# Designing a nanobody against an AlpA family phage regulatory protein

The surface this nanobody covers on its target, a bacterial AlpA family phage regulatory protein, spans helices, a short stretch of strand and neighbouring loops. Arginines and lysines lie there alongside a tyrosine and several small or aliphatic side chains.

Target sequence: MFNNTQQGANMLQTILRLPAVKSESGYSRSTIYLRITQGLWPKPVSLGTRAVGWPAHEVGALNAARIAGKTDEEIRALVAKLEAARKAAI

Starting nanobody: QVQLAETGGGLVQPGGARTLSCAASESVDLILLNGWYRQAPGKPRELVAEIDNEDDPEYGDSLKGRFTISRDNAANTVNLQMNNLAPEDTALYYCNAIFLLGDDFNQYWGQGTQVTVSS

Predicted structure:
Amino acid sequence: MFNNTQQGANMLQTILRLPAVKSESGYSRSTIYLRITQGLWPKPVSLGTRAVGWPAHEVGALNAARIAGKTDEEIRALVAKLEAARKAAI
Amino acid sequence: QVQLAETGGGLVQPGGARTLSCAASESVDLILLNGWYRQAPGKPRELVAEIDNEDDPEYGDSLKGRFTISRDNAANTVNLQMNNLAPEDTALYYCNAIFLLGDDFNQYWGQGTQVTVSS
Repeated sequence: MFNNTQQGANMLQTILRLPAVKSESGYSRSTIYLRITQGLWPKPVSLGTRAVGWPAHEVGALNAARIAGKTDEEIRALVAKLEAARKAAI
Repeated sequence: QVQLAETGGGLVQPGGARTLSCAASESVDLILLNGWYRQAPGKPRELVAEIDNEDDPEYGDSLKGRFTISRDNAANTVNLQMNNLAPEDTALYYCNAIFLLGDDFNQYWGQGTQVTVSS
């Protein structure tokens, strides 16, 4: 069971490119991008020219929320929280 | 604020070929997903082809591999090569692109370019 606070043994943050996000989430590309526009999936982070990705723990958190049957409003709140936490990381 | 401009439409004979180009007012390096859609009179708009920033293309089921999408970074365009055109390919073809501009994740559409395959 993942939670939104991981400290100690898991300090590395893996960044997943779109093919891995599709595989890990079970969503198609079009669904991922549609959900971003709806606030139901986090926006990607830039990795350089044409390169974007998503922190793996965010993908895991969204998967867990979907498995738990969270509402769209709960998922939007989670997405906002995850995106905000990116700026708090040093 | 992003503008997309389609070119390459027009009249073509059955069996013919045509390349559509989509030029963007922003660098194509900022495009996460670029695609071509088409709409024939009385029909819903349908996906023709799309290509993402990983250069992974996808095509609509009705196209039987006759169409090829590609990115041309030098020209700052995304292109659709259409081969063996038939009257059922007559439609208004739209360019679509999803950009990430800073924190702004937005979708943009062009005005469309008409392709008419003579019957």

All structures here are computed, so every effect on binding is a prediction rather than a measurement. Numbering runs sequentially along each chain, without an antibody scheme. Residues belong to the binder unless marked as the target's, and CDR1 to CDR3 are its binding loops.

## 1. D29E + N53I + F105Y

Problem: D29 in CDR1 contacts target T49 and forms a salt bridge with target R50, whose backbone hydrogen-bonds to N53 in CDR2. F105 in CDR3 rests against target Y33, I36, T37, K43 and P44. What does D29E + N53I + F105Y do?

Solution: The variant is predicted to be damaging, so the starting design stays. E29 has no stable contact, I53 meets target R50 and V52, and Y105 keeps only target I36 and K43. The losses at 29 and 105 may be responsible, though neither is tested alone.

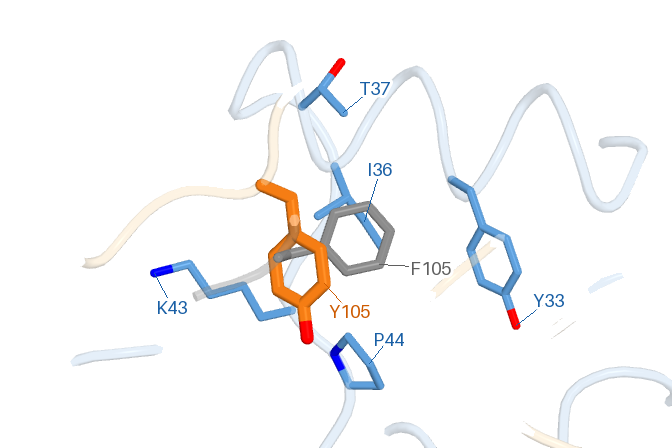
F105Y, with the old side chain in gray, the new one in orange, and target Y33, I36, T37, K43 and P44 in blue. The close-ups each come from a single predicted structure, whose polar contacts are dashed; the text goes by what most predictions agree on, which may be fewer bonds.

## 2. V28L + L33V + I98P

Problem: In CDR1, V28 grazes target R50 and L33 lies against target R29 and Y33. I98 in CDR3 touches the same tyrosine. How does V28L + L33V + I98P fare?

Solution: It is predicted to be severely damaging and is dropped. No reliable bound arrangement emerges. Proline may distort CDR3 while valine weakens packing, but the effects cannot be separated.

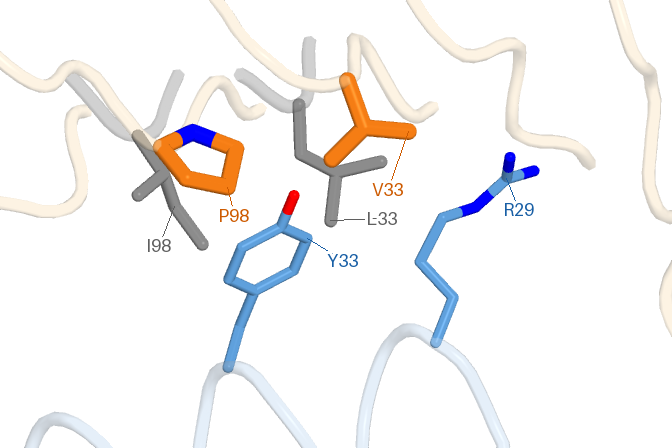
L33V and I98P beside target R29 and Y33.

## 3. L32Q + N34A + N106T

Problem: L32 in CDR1 touches target Y33 and V52, while N34 in CDR1 and N106 in CDR3 make no lasting contact. What follows from L32Q + N34A + N106T?

Solution: This combination is predicted to be advantageous and becomes the best design so far. Q32 keeps only target Y33, A34 makes no stable contact, and T106 brushes target T37. Elsewhere, L33 gains target S30, E54 gains target A51, and N53 hydrogen-bonds to target Y33, although D29 loses its packing and backbone hydrogen bond. The loops may settle better overall, with no single mutation clearly responsible.

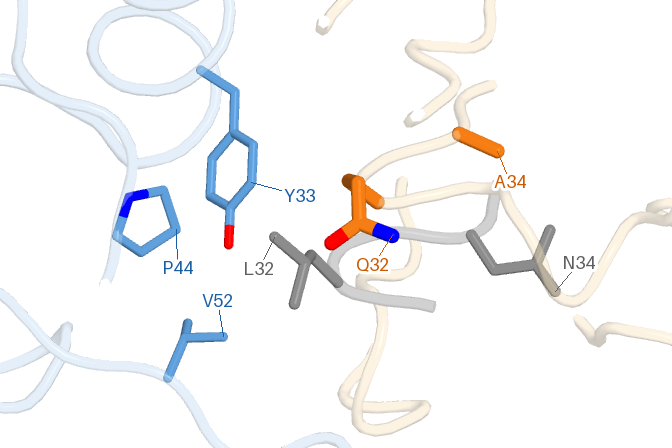
L32Q and N34A with target Y33, P44 and V52.

## 4. N53I

Problem: N53 now hydrogen-bonds to target Y33 and the backbone of target R50. What happens when N53I makes it nonpolar?

Solution: The mutation is predicted to be advantageous and is carried forward. I53 gives up both bonds and sits against target V52. Covering that hydrophobic strand residue probably outweighs bonds that water could also supply. N53I was also in the first variant, so a group's outcome need not describe each member.

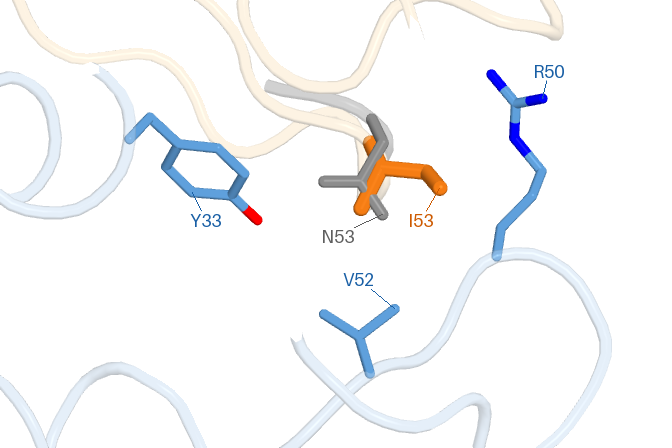
N53I among target Y33, R50 and V52.

## 5. D52N

Problem: D52 in CDR2 lies against target R29, a helix residue, and forms a salt bridge with it. D52N keeps the shape but removes the charge. What is the effect?

Solution: It is predicted to be damaging, and D52 stays. N52 still touches the arginine without the salt bridge. Although E58 now pairs with target R29, charge at position 52 itself appears to matter.

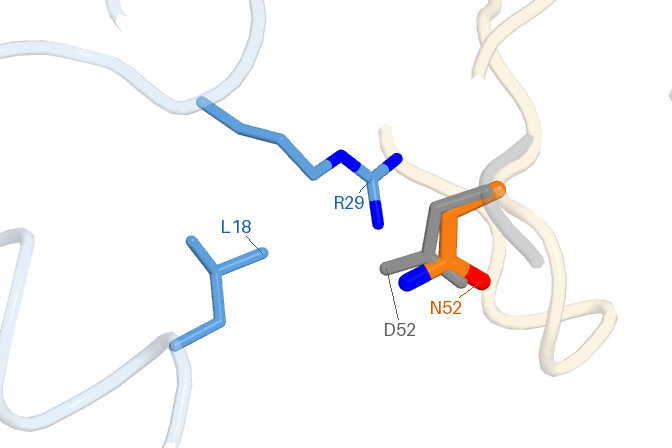
D52N near target L18 and R29.

## 6. L33A

Problem: L33 contacts target R29, S30 and Y33 along a helix. How does the design respond when L33A trims it to a methyl group?

Solution: The change is predicted to be strongly damaging and is discarded. A33 reaches only target Y33, while I98 loses target T37 and D103 loses its bond to target K43. Leucine probably fills space that alanine leaves empty, helping to seat the other loops.

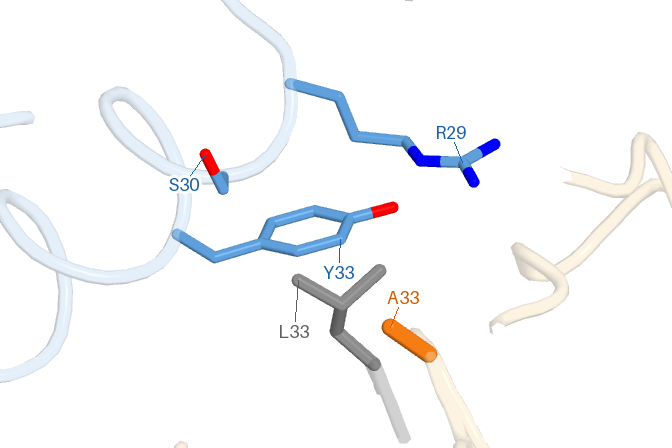
L33A facing target R29, S30 and Y33.

## 7. I53Q

Problem: I53 rests on target V52. What comes of I53Q, which introduces a longer, polar side chain?

Solution: It is predicted to be tolerated, with essentially no change, so I53 remains. Q53 hydrogen-bonds to target Y33 and meets target R50 through packing and a backbone hydrogen bond, while E54 loses its bond to the backbone of target V52. These contacts seem to be a fair exchange for those of isoleucine.

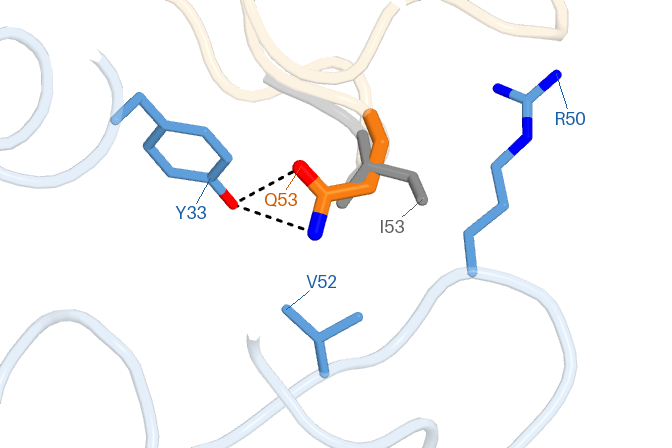
I53Q with target Y33, R50 and V52.

## 8. L33V

Problem: L33 spans target R29, S30 and Y33. What does L33V, a shorter hydrophobic replacement, do on its own?

Solution: Valine is predicted to be damaging, though less so than alanine, and leucine stays. V33 holds target R29 and Y33 but loses target S30, which E50 picks up. Its shorter reach probably fills the space only partly.

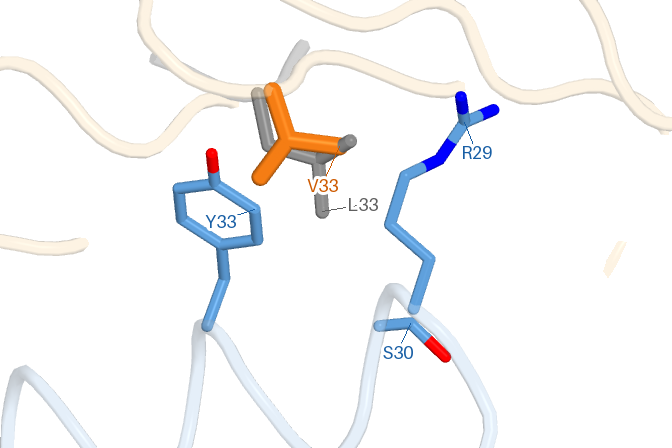
L33V alongside target R29, S30 and Y33.

## 9. Q32D + I51V + D56H

Problem: Q32 touches target Y33. In CDR2, I51 scarcely reaches target R29, and D56 makes a backbone hydrogen bond with it. Where does Q32D + I51V + D56H lead?

Solution: The variant is predicted to be highly damaging and is set aside. All three positions keep their contacts, which leaves the result unexplained. Removing an acid near target R29, or placing one against target Y33, could contribute.

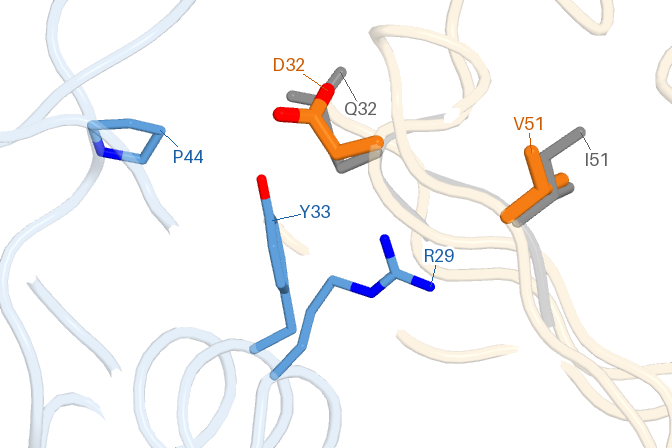
Q32D and I51V with target R29, Y33 and P44.

## 10. L33I

Problem: L33I keeps the size and hydrophobicity of the side chain facing target R29, S30 and Y33, but moves its branch point. How does it compare?

Solution: The swap is predicted to be damaging and is not kept. I33 touches the same target residues, so its partners alone do not explain the difference. Branching nearer the backbone, as valine also does, may fit less comfortably here.

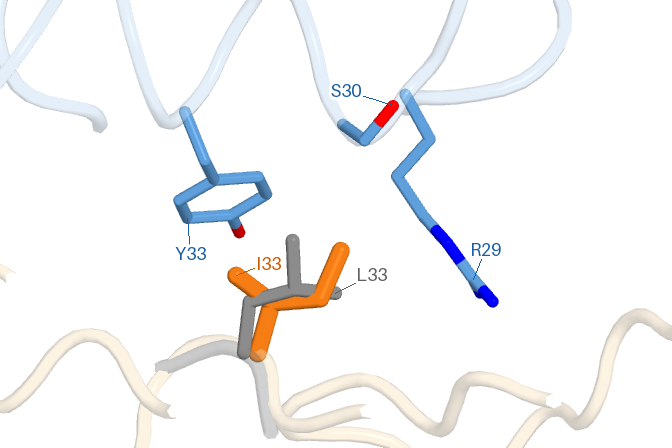
L33I against target R29, S30 and Y33.

## 11. I51E + E54I + D56R

Problem: E54 in CDR2 forms a salt bridge with target R17, touches target A51 and bonds to the backbone of target V52. I51 grazes target R29, with which D56 makes a backbone hydrogen bond. What does I51E + E54I + D56R bring?

Solution: It is predicted to be severely damaging, leaving the best design so far unchanged. The nanobody cannot be placed with confidence. Plausibly, removing two acids and adding an arginine suits this basic surface poorly, and E51 may also disturb the nanobody's fold.

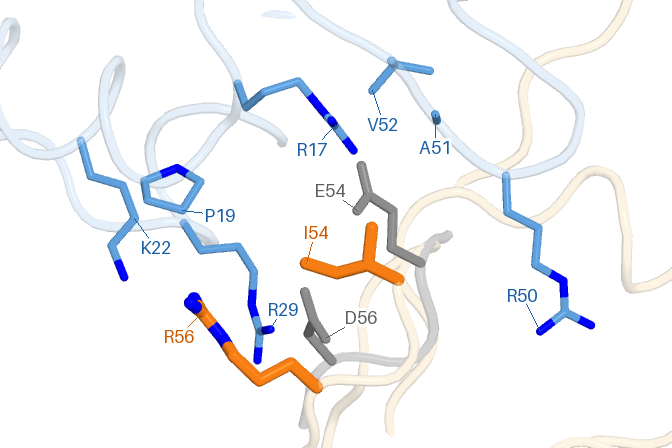
E54I and D56R amid target R17, K22, R29, R50, A51 and V52.

## 12. L33M + E50P + D52T

Problem: E50 and D52 in CDR2 both form salt bridges with target R29, while L33 lies against target R29, S30 and Y33. What results from L33M + E50P + D52T?

Solution: Together they are predicted to be very damaging, and none is retained. There is no dependable model of the complex. The loss of both acids is a likely cause, although proline's backbone constraints or methionine's shape could add to it.

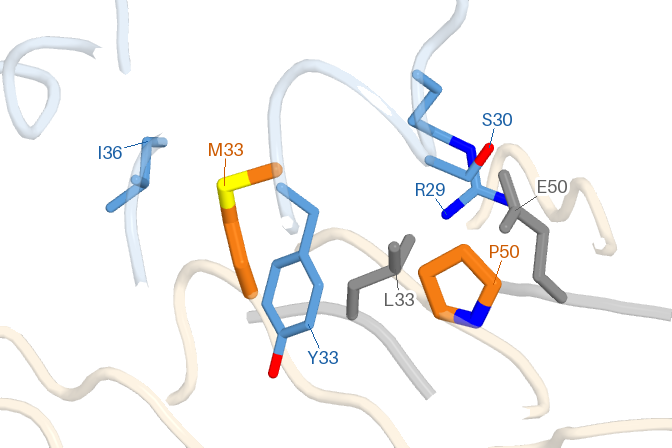
L33M and E50P near target R29, S30, Y33 and I36.

## 13. L33N

Problem: L33N puts a polar amide, branched much like leucine, where L33 meets target R29, S30 and Y33. How is it received?

Solution: Asparagine is predicted to be strongly damaging, so L33 stays. N33 keeps target R29 and Y33 but loses target S30. Valine has the same partners at a smaller cost, suggesting an extra penalty for burying a polar group.

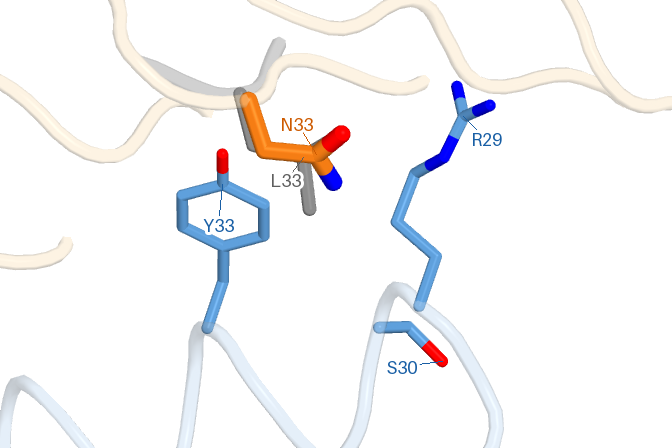
L33N next to target R29, S30 and Y33.

## 14. D103K

Problem: D103 in CDR3 makes a backbone hydrogen bond with target K43, in a loop. What happens when D103K reverses its charge?

Solution: The reversal is predicted to be tolerated, making little difference, and D103 is retained. K103 preserves the bond despite lying near the like charge of target K87. The contact probably depends little on this side chain.

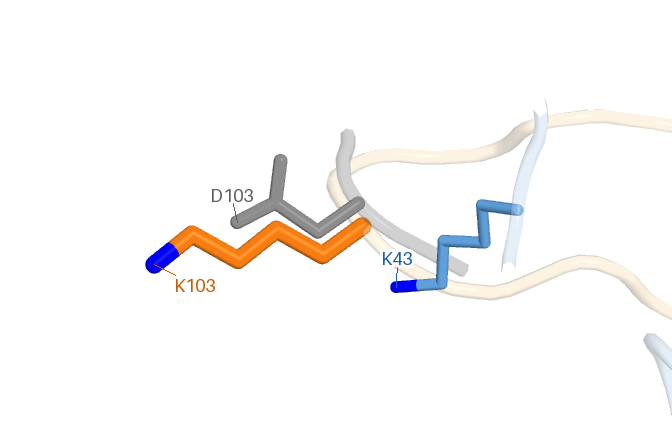
D103K beside target K43.

## 15. D56S + D103W + F105W

Problem: D56 and D103 make backbone hydrogen bonds with target R29 and K43 respectively, and F105 sits among target Y33, I36, T37, K43 and P44. How does D56S + D103W + F105W perform?

Solution: This variant is predicted to be highly damaging and is dropped. Both bonds persist and W105 loses only target T37, so the contacts hardly account for the size of the effect. The tryptophans may crowd CDR3, or the lost negative charge may matter.

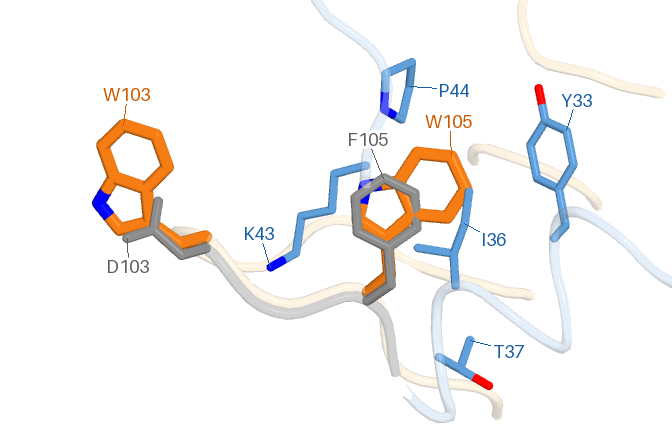
F105W and D103W with target Y33, I36, T37, K43 and P44.

## 16. F105V

Problem: The ring of F105 contacts target Y33, I36 and T37 on the helix and target K43 and P44 on the loop. What does the smaller F105V do?

Solution: It is predicted to be damaging, and F105 stays. V105 reaches only target I36 and K43, and D103 loses its bond to that lysine. Valine seems too short to cover the patch as the ring does.

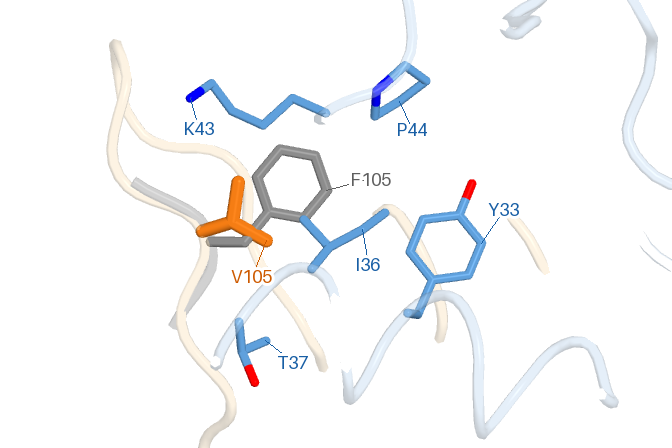
F105V among target Y33, I36, T37, K43 and P44.

## What this target wants from a binder

The best design overall carries L32Q + N34A + N53I + N106T. It is predicted to be far better than the start, with a confidently modelled interface.

Final sequence: QVQLAETGGGLVQPGGARTLSCAASESVDLIQLAGWYRQAPGKPRELVAEIDIEDDPEYGDSLKGRFTISRDNAANTVNLQMNNLAPEDTALYYCNAIFLLGDDFTQYWGQGTQVTVSS

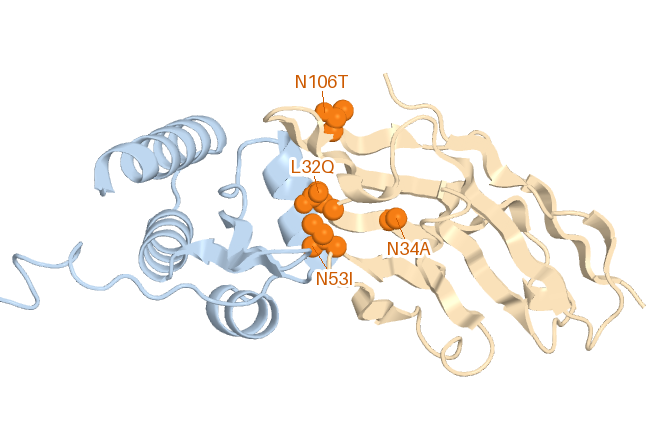
The final complex, with the target in pale blue, the binder in pale orange and side chains that differ from the start as orange spheres.

The predictions favor closely fitted hydrophobic side chains around target Y33, supplied by L33, I98 and F105. Position 33 prefers leucine: isoleucine and valine fall short, and alanine and asparagine fall much further. At 105, phenylalanine beats valine, while tyrosine and tryptophan appear only in unfavorable combinations.

They also favor an acidic CDR2. E50 and D52 pair with target R29, E54 with target R17, D55 with target R50, and E58 with target K22. Of these charges, only that of D52 is tested alone. There is more freedom at 53, where isoleucine and glutamine do about equally well, and at 103, which accepts either charge.

The predictions argue against shrinking L33 or F105, making position 33 polar and neutralizing D52. Prolines at 50 or 98 and replacements of D56 also deserve caution, although that evidence comes only from combined mutations.